How does an antibody hold a surface crowded with carboxylates? This site on NrdI, the class Ib ribonucleotide reductase assembly flavoprotein from Enterococcaceae, is largely helical, with a few lysines and nonpolar side chains scattered among its acids. Any charged group that a binder covers gives up water and needs something in return. All structures and binding effects here are computed, not measured, and may be mistaken.

Target sequence: MLIVYLTLTGNTRRFVKKLEMDSLEIDSMNPFVQVDQPFVLVAPTYDIEATECINDFIEHENNLEHLKGVIGGGNLNFGDLFVFTAKDLSKEYDSDLLYSFEYSGTDVDVQNIKDIIEKLD

Starting antibody Fv: VH: QVQLQQSGAEVKKPGESLKISCEASGYDSTNYRIGWVRQMPGKGLEWMGIIRIFSSFTRYSPPFQGQVTITADRSITTAYLEWSSLKASDTAMYYCARSITYYSFPDYDPWGQGTLVTVSS VL: DIQMTQSPDSLAVSLGERATINCESSQTLFYYPYNKNYLAWYQQKPGQPPKLLISWGSTRASGVPDRFSGSGSGTSFTLTISSLQAEDVAVYYCQQGESRPYTFGQGTRLEIK

Predicted structure:
Amino acid sequence: MLIVYLTLTGNTRRFVKKLEMDSLEIDSMNPFVQVDQPFVLVAPTYDIEATECINDFIEHENNLEHLKGVIGGGNLNFGDLFVFTAKDLSKEYDSDLLYSFEYSGTDVDVQNIKDIIEKLD
Amino acid sequence: QVQLQQSGAEVKKPGESLKISCEASGYDSTNYRIGWVRQMPGKGLEWMGIIRIFSSFTRYSPPFQGQVTITADRSITTAYLEWSSLKASDTAMYYCARSITYYSFPDYDPWGQGTLVTVSS
Amino acid sequence: DIQMTQSPDSLAVSLGERATINCESSQTLFYYPYNKNYLAWYQQKPGQPPKLLISWGSTRASGVPDRFSGSGSGTSFTLTISSLQAEDVAVYYCQQGESRPYTFGQGTRLEIK
């Protein structure tokens, strides 16, 4: 399972590094990369102007057909808006929201996500 | 302000092809999602589909899937609605409208001026 | 598909009086992550394209007079014009944004009595 992610402050990269899985960081300036394998998307939580390149990646070529789920990183202080970027992606592409974590995640978050991803494989 | 300029009225015969356009202009730097709406003479509004101009990612309402083609040219921020073989029942006013809400809410603003398509023998 | 049903199909209201238009959806339009209803209202004056009046069930669009208001939640929504003016002669449409296809109501024609 490939981990595709966007990072704006480095939190998402630090989390994904802890997973120790094959990963692809979205280049916000050139998101048009085709992946011909199953992937899970890890999204930070920001306004659409900063995260729009995620939509560009998913919509590129046949990438949507390989999307297996979405994981969100955010801040619980947002209340109902917690991980809204990932929630919006889940709704737009009819893809499950698999997990949510704060900042760069805990070791428990890492283990829980590894367990979820192994069940998708 | 963003403005949508549609191509001019068309008078066609059954079986002919047609491609009408909707050009977005203005200094709004965000998301050109363009929806197409049909209004048959004396009837209400029918949502046909939506395209994200930058990716050409397209969704259709089921009755229009396979009946029309929605495309885009991102270099000129233009969306198109195309028929390969017009029918008399395609006689209608066709509107384009912009949605800013990226993920789920089509709050269409602005609307194009409309393109009247008349298909008759 | 979510079906949108407006009532009445038409109405006539005297200048300065209140006009009320209802819209019912076959499914809830409430989107939990934003705690908002995915419902918009449009005005279409004779010979013109539609114009956005209300978004999110109750949020007035920029430049729309405050005599227009939207209310309701879930499956039942209302557009109210508190004091009808001559320029309000139009057909009014609701539209849901909860689930594709983003269907419109059949329209309500408003006239001056």

Binder residues carry HC (heavy chain) or LC (light chain), and unprefixed residues belong to the target. Numbering runs sequentially along each chain. The starting design is the first lead.

Round 1 tries HC S55→R in CDR-H2, where the serine hydrogen-bonds to E59. The variant scores below the current lead and is dropped. The arginine forms a salt bridge with D56, but the E59 bond goes, the pose shifts and CDR-H3 loses contacts with I48 and E52. The long side chain probably reaches its partner at the expense of the surrounding fit.

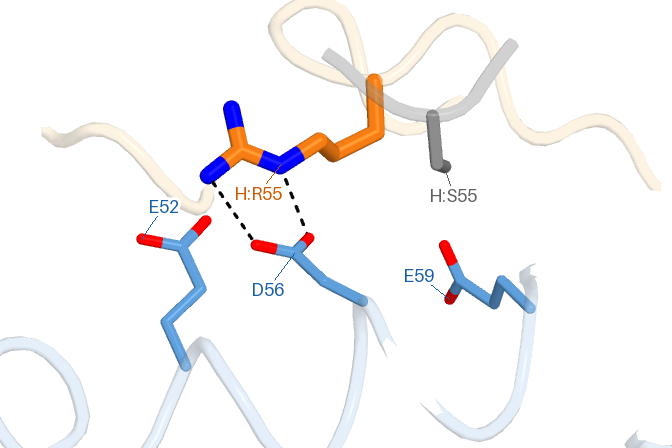
HC S55→R beside E52, D56 and E59, with the old side chain gray, the new one orange and target residues blue, as in all close-ups. The close-ups each come from a single predicted structure, whose polar contacts are dashed; only those that persist from model to model count as bonds in the text.

Round 2 makes LC Y31→M, replacing a CDR-L1 ring that rests against K91. The edit is predicted to be tolerated, with about no change, and the lead stays. Methionine finds no lasting partner, which suggests that the ring contributes little in this design.

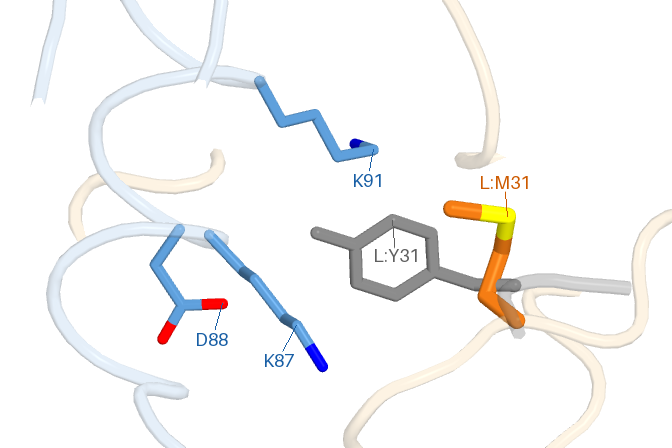
LC Y31→M with K87, D88 and K91.

In round 3 the edit is LC Y34→R. This CDR-L1 tyrosine lies against D88 and hydrogen-bonds to it. The variant is predicted to bind more tightly and becomes the current lead. Arginine makes a salt bridge with D88 and leans on F84, while LC Y31 gains hydrogen bonds to the backbone of K87 and D88. A charged, flat guanidinium group plausibly suits an acid with an aromatic neighbor.

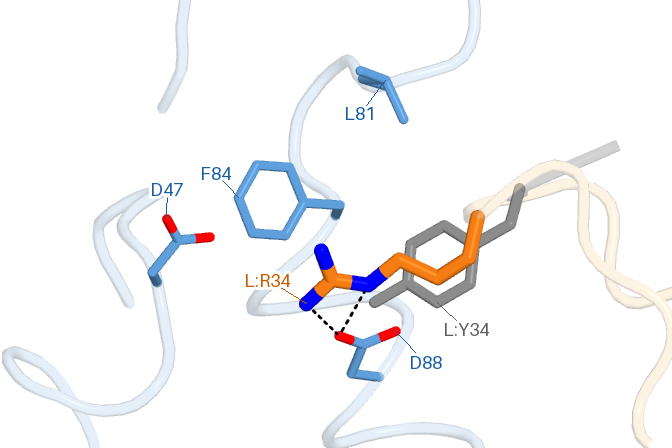
LC Y34→R with D47, L81, F84 and D88.

Round 4 tests HC R52→E in CDR-H2, where the arginine forms salt bridges with E52, D56 and E59. The result comes out far behind in the prediction and is discarded. The glutamate sits close to E59, so repulsion likely adds to the cost of the lost bridges. A new pairing of HC R33 with E59 does not make up for it.

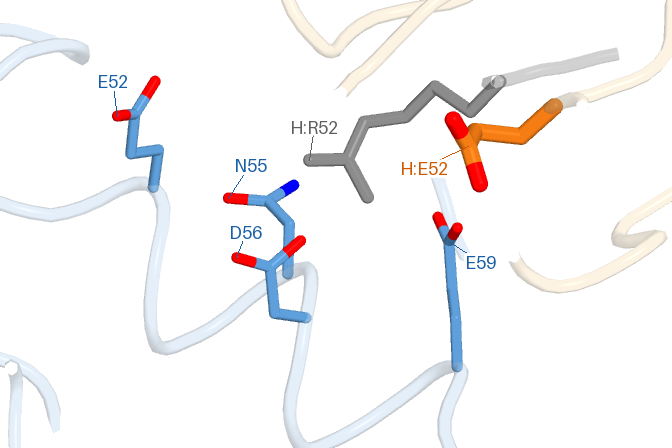
HC R52→E with E52, N55, D56 and E59.

Round 5 adds a hydroxyl through HC F57→Y. The CDR-H2 phenylalanine nestles against E59, L64 and Y93. This edit is predicted to be advantageous and is carried forward. Tyrosine keeps those contacts and hydrogen-bonds to both the side chain and backbone of E92. Nearby, HC R59 trades its bond to the E92 backbone for a salt bridge with D94. The gain probably comes from adding a polar anchor without disturbing the ring's seat.

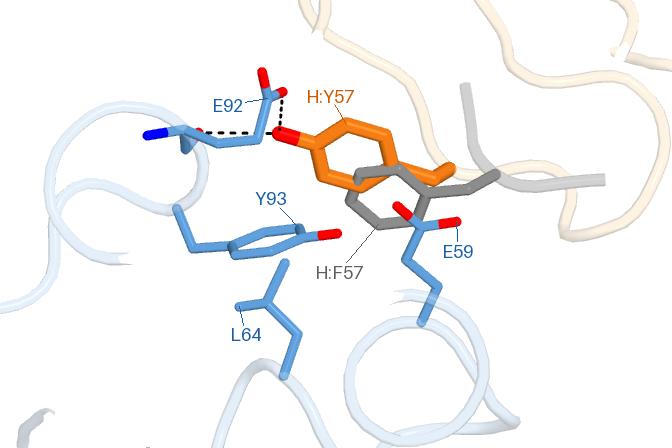
HC F57→Y with E59, L64, E92 and Y93.

Round 6 brings LC R34→E. In the current lead, this arginine bridges to D47 as well as D88 and touches F84. The variant scores far below the lead and is set aside. Glutamate makes no persistent contact, and LC Y31 loses its bond to the K87 backbone. An acid is presumably unwelcome between the target's own carboxylates.

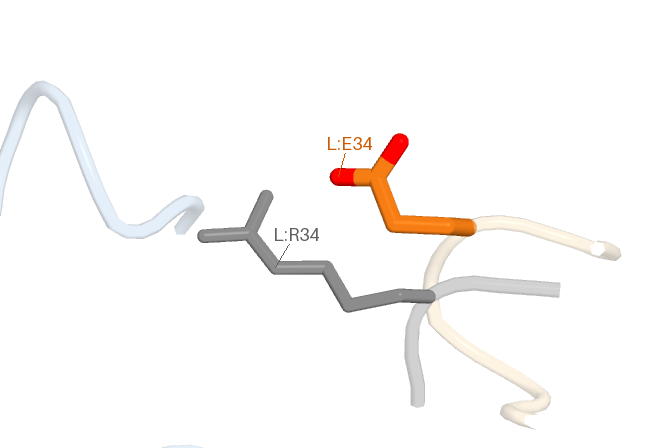
LC R34→E, with the old binder laid onto the new pose and no target residue close enough to be drawn.

Round 7, HC R59→G, removes a CDR-H2 side chain that pairs with D94. Binding is predicted to be much weaker, so the arginine stays. Glycine offers the target no stable contact, and HC Y57 and HC S104 both lose hydrogen bonds to E92. The wider loss suggests that the arginine supports its neighbors, though glycine's flexibility may also loosen the loop.

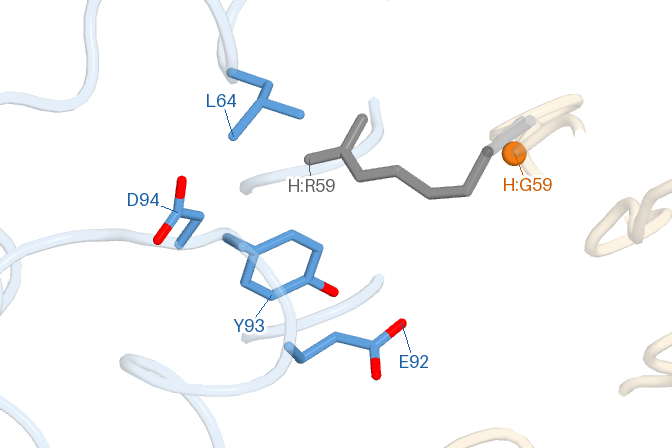
HC R59→G with L64, E92, Y93 and D94.

Round 8 combines HC R52→N + LC R34→F. The heavy-chain arginine here engages D56 and E59, and the light-chain one D47, D88 and F84. The pair is predicted to be severely damaging and is not kept. No reliable pose emerges, so new contacts cannot be read. Losing positive charge at both acidic patches is a plausible cause, but the shares cannot be separated.

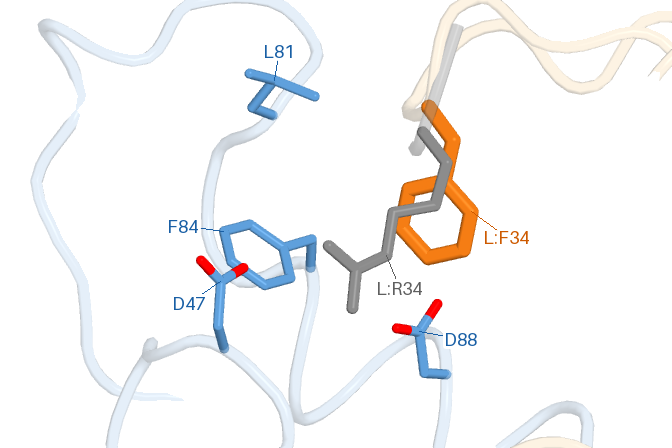
LC R34→F with D47, L81, F84 and D88, the variant laid onto the earlier design's pose.

Round 9 turns to CDR-H3 with HC Y102→R + HC S104→M. The tyrosine contacts I48 and E52, and the serine hydrogen-bonds to E92. Together the edits come out ahead in the prediction, and both enter the current lead. Arginine lies along I48 and E49 and forms a salt bridge with E52. Methionine rests against E92 without the serine's hydrogen bonds, and HC Y103 loses touch with D88 and E92. Either the new charge pair or the methionine's packing could account for the gain, since neither edit is tried alone.

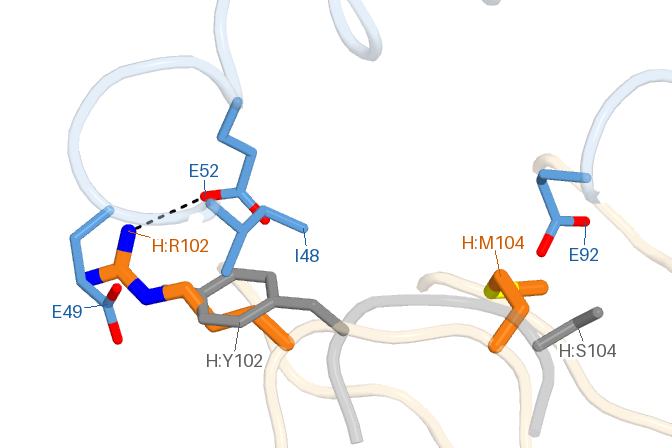
HC Y102→R + HC S104→M with I48, E49, E52 and E92.

Round 10 tries HC Y57→E, at the ring that sits against E59, L64 and Y93 and bonds to E92. The variant scores far below the current lead and is dropped. The model cannot place it with confidence. A likely explanation is that glutamate gives up the aromatic surface while bringing negative charge between E59 and E92.

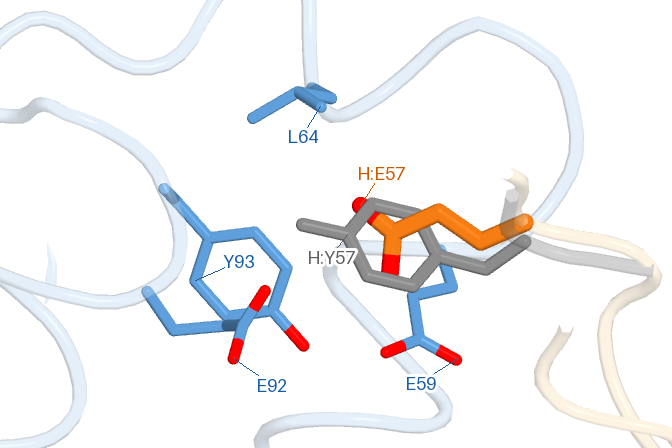
HC Y57→E with E59, L64, E92 and Y93, the variant laid onto the earlier design's pose.

Round 11 replaces the same tyrosine, with the same contacts, through HC Y57→W. The prediction puts this variant far behind, leaving the lead unchanged. Tryptophan still touches E59, L64, E92 and Y93, but the hydrogen bonds to E92 vanish, as does a salt bridge from LC R100 to D94. Aromatic bulk apparently cannot stand in for a well-placed hydroxyl, and the larger ring may also crowd the site.

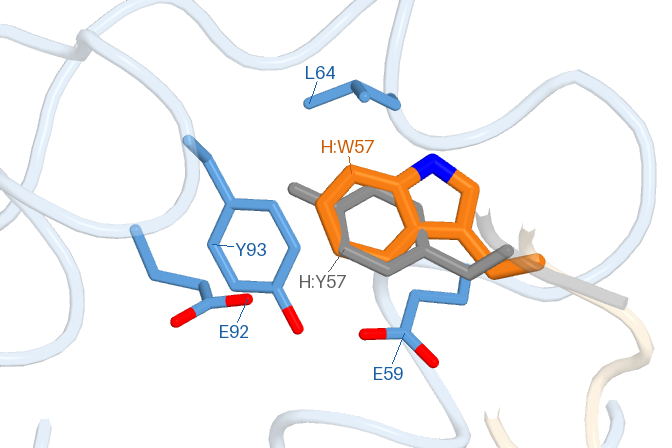
HC Y57→W with E59, L64, E92 and Y93.

Round 12 joins HC Y57→F + LC R34→L, changing the tyrosine bonded to E92 and the arginine that meets D47, D88 and F84. This design is predicted to bind far more weakly and is discarded. Phenylalanine keeps E59, L64 and Y93 but lets go of E92, while leucine only grazes D47. Elsewhere, HC F54 leaves F32 and LC Y32 loses a hydrogen bond to D80. Rounds 3 and 5 suggest that both edits cost something, though this pair cannot show how much each does.

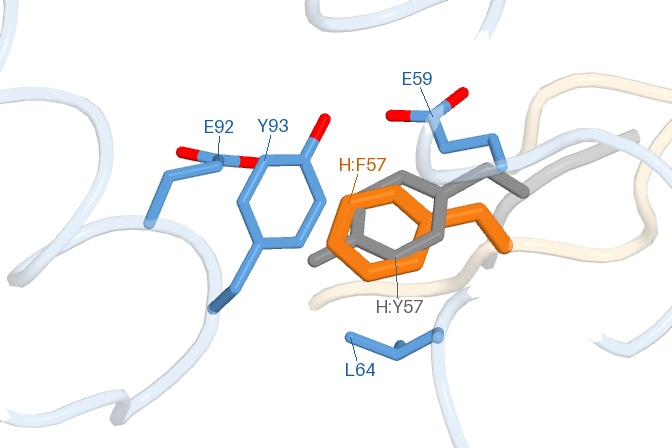
HC Y57→F with E59, L64, E92 and Y93.

In round 13, LC R34→K keeps the charge of the residue that pairs with D47 and D88 and leans on F84. The edit is predicted to be strongly damaging, and the arginine is retained. Lysine pairs with E49 instead, and CDR-L1 rearranges, losing contacts with D80, K87 and K91. Charge alone therefore seems insufficient. Arginine's greater reach and broad, planar end may be what lets it span the aspartates beside F84.

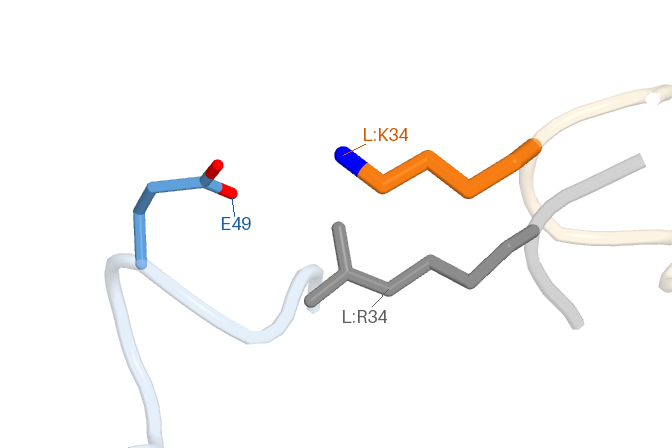
LC R34→K with E49, the old binder laid onto the new pose.

Round 14 makes HC R33→V + HC Y57→D. The CDR-H1 arginine forms a salt bridge with E52, and the tyrosine contacts E59, L64, E92 and Y93. The combination scores far below the current lead and is not adopted. Its pose is too uncertain to interpret. By analogy with round 10, an acid at HC position 57 could be enough to explain the drop, so the valine's effect remains unknown.

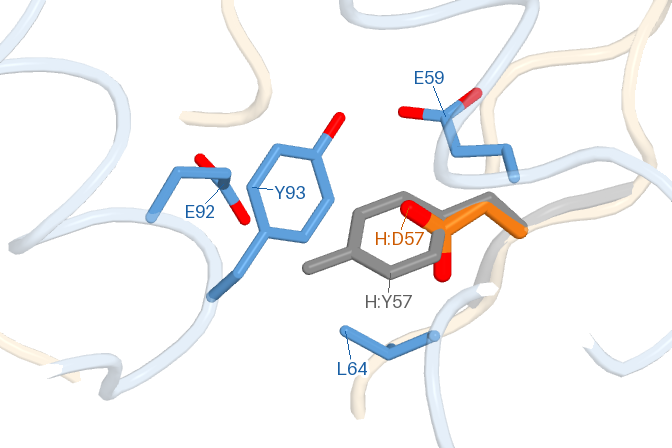
HC Y57→D with E59, L64, E92 and Y93, the variant laid onto the earlier design's pose.

Round 15 tests HC R33→Y + HC R52→Y. Both arginines pair with E52, and HC R52 also reaches D56 and E59. Much weaker binding is predicted, and the lead stands. HC Y33 has no consistent partner, and HC Y52 merely brushes E52 and E59. HC R102 picks up salt bridges with D56 and E59, without rescuing the design. Neutral rings seem a poor match for this acidic cluster, although the two edits cannot be weighed separately.

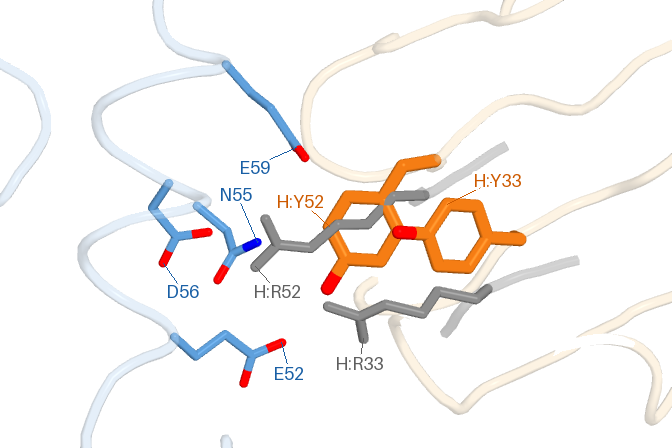
HC R33→Y + HC R52→Y with E52, N55, D56 and E59.

The best design overall is the lead from round 9, carrying HC F57→Y + HC Y102→R + HC S104→M + LC Y34→R. It scores far above the start, and its interface is predicted with confidence.

Final antibody Fv: VH: QVQLQQSGAEVKKPGESLKISCEASGYDSTNYRIGWVRQMPGKGLEWMGIIRIFSSYTRYSPPFQGQVTITADRSITTAYLEWSSLKASDTAMYYCARSITRYMFPDYDPWGQGTLVTVSS VL: DIQMTQSPDSLAVSLGERATINCESSQTLFYYPRNKNYLAWYQQKPGQPPKLLISWGSTRASGVPDRFSGSGSGTSFTLTISSLQAEDVAVYYCQQGESRPYTFGQGTRLEIK

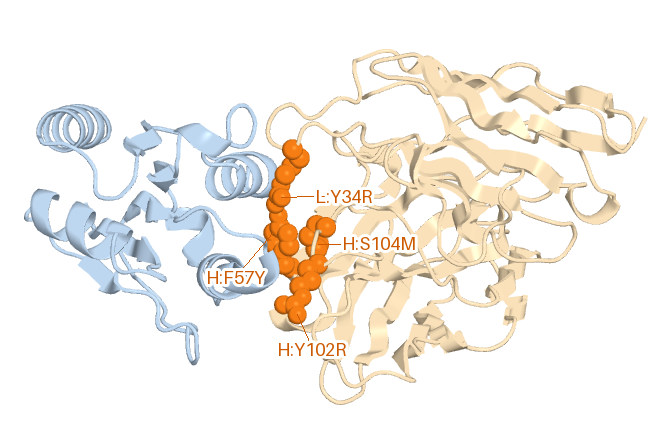
The whole final complex, with the target pale blue, the binder pale orange and the side chains that differ from the start as orange spheres.

For this target, the predictions favor arginines placed where they can reach the acids without upsetting the pose. HC R52 meets the helical cluster of E52, D56 and E59, with HC R33 and HC R102 also pairing with E52. LC R34 spans D47 and D88 beside F84. HC R59 is worth keeping over glycine, even though it shows no steady contact in the final model. At HC position 57 the preferred side chain is tyrosine, with its ring against L64 and Y93 and its hydrogen bonds to E92. The small HC S55 suits its place beside E59, and HC M104, favored only as part of a pair, rests against E92.

Other modelled contacts go untested: HC F54 with F32, HC Y103 with I48, LC Y32 with D80, LC P33 with K87, LC E98 with K91, and LC R100 with E92 and D94. LC position 31 tolerates methionine in the starting design.

The predictions argue against acids at HC positions 52 and 57 or LC position 34, against stripping out the anchoring arginines, and against adding arginine at HC position 55. They also discourage lysine for LC R34 and tryptophan for HC Y57, where similar chemistry fails to reproduce the same contacts.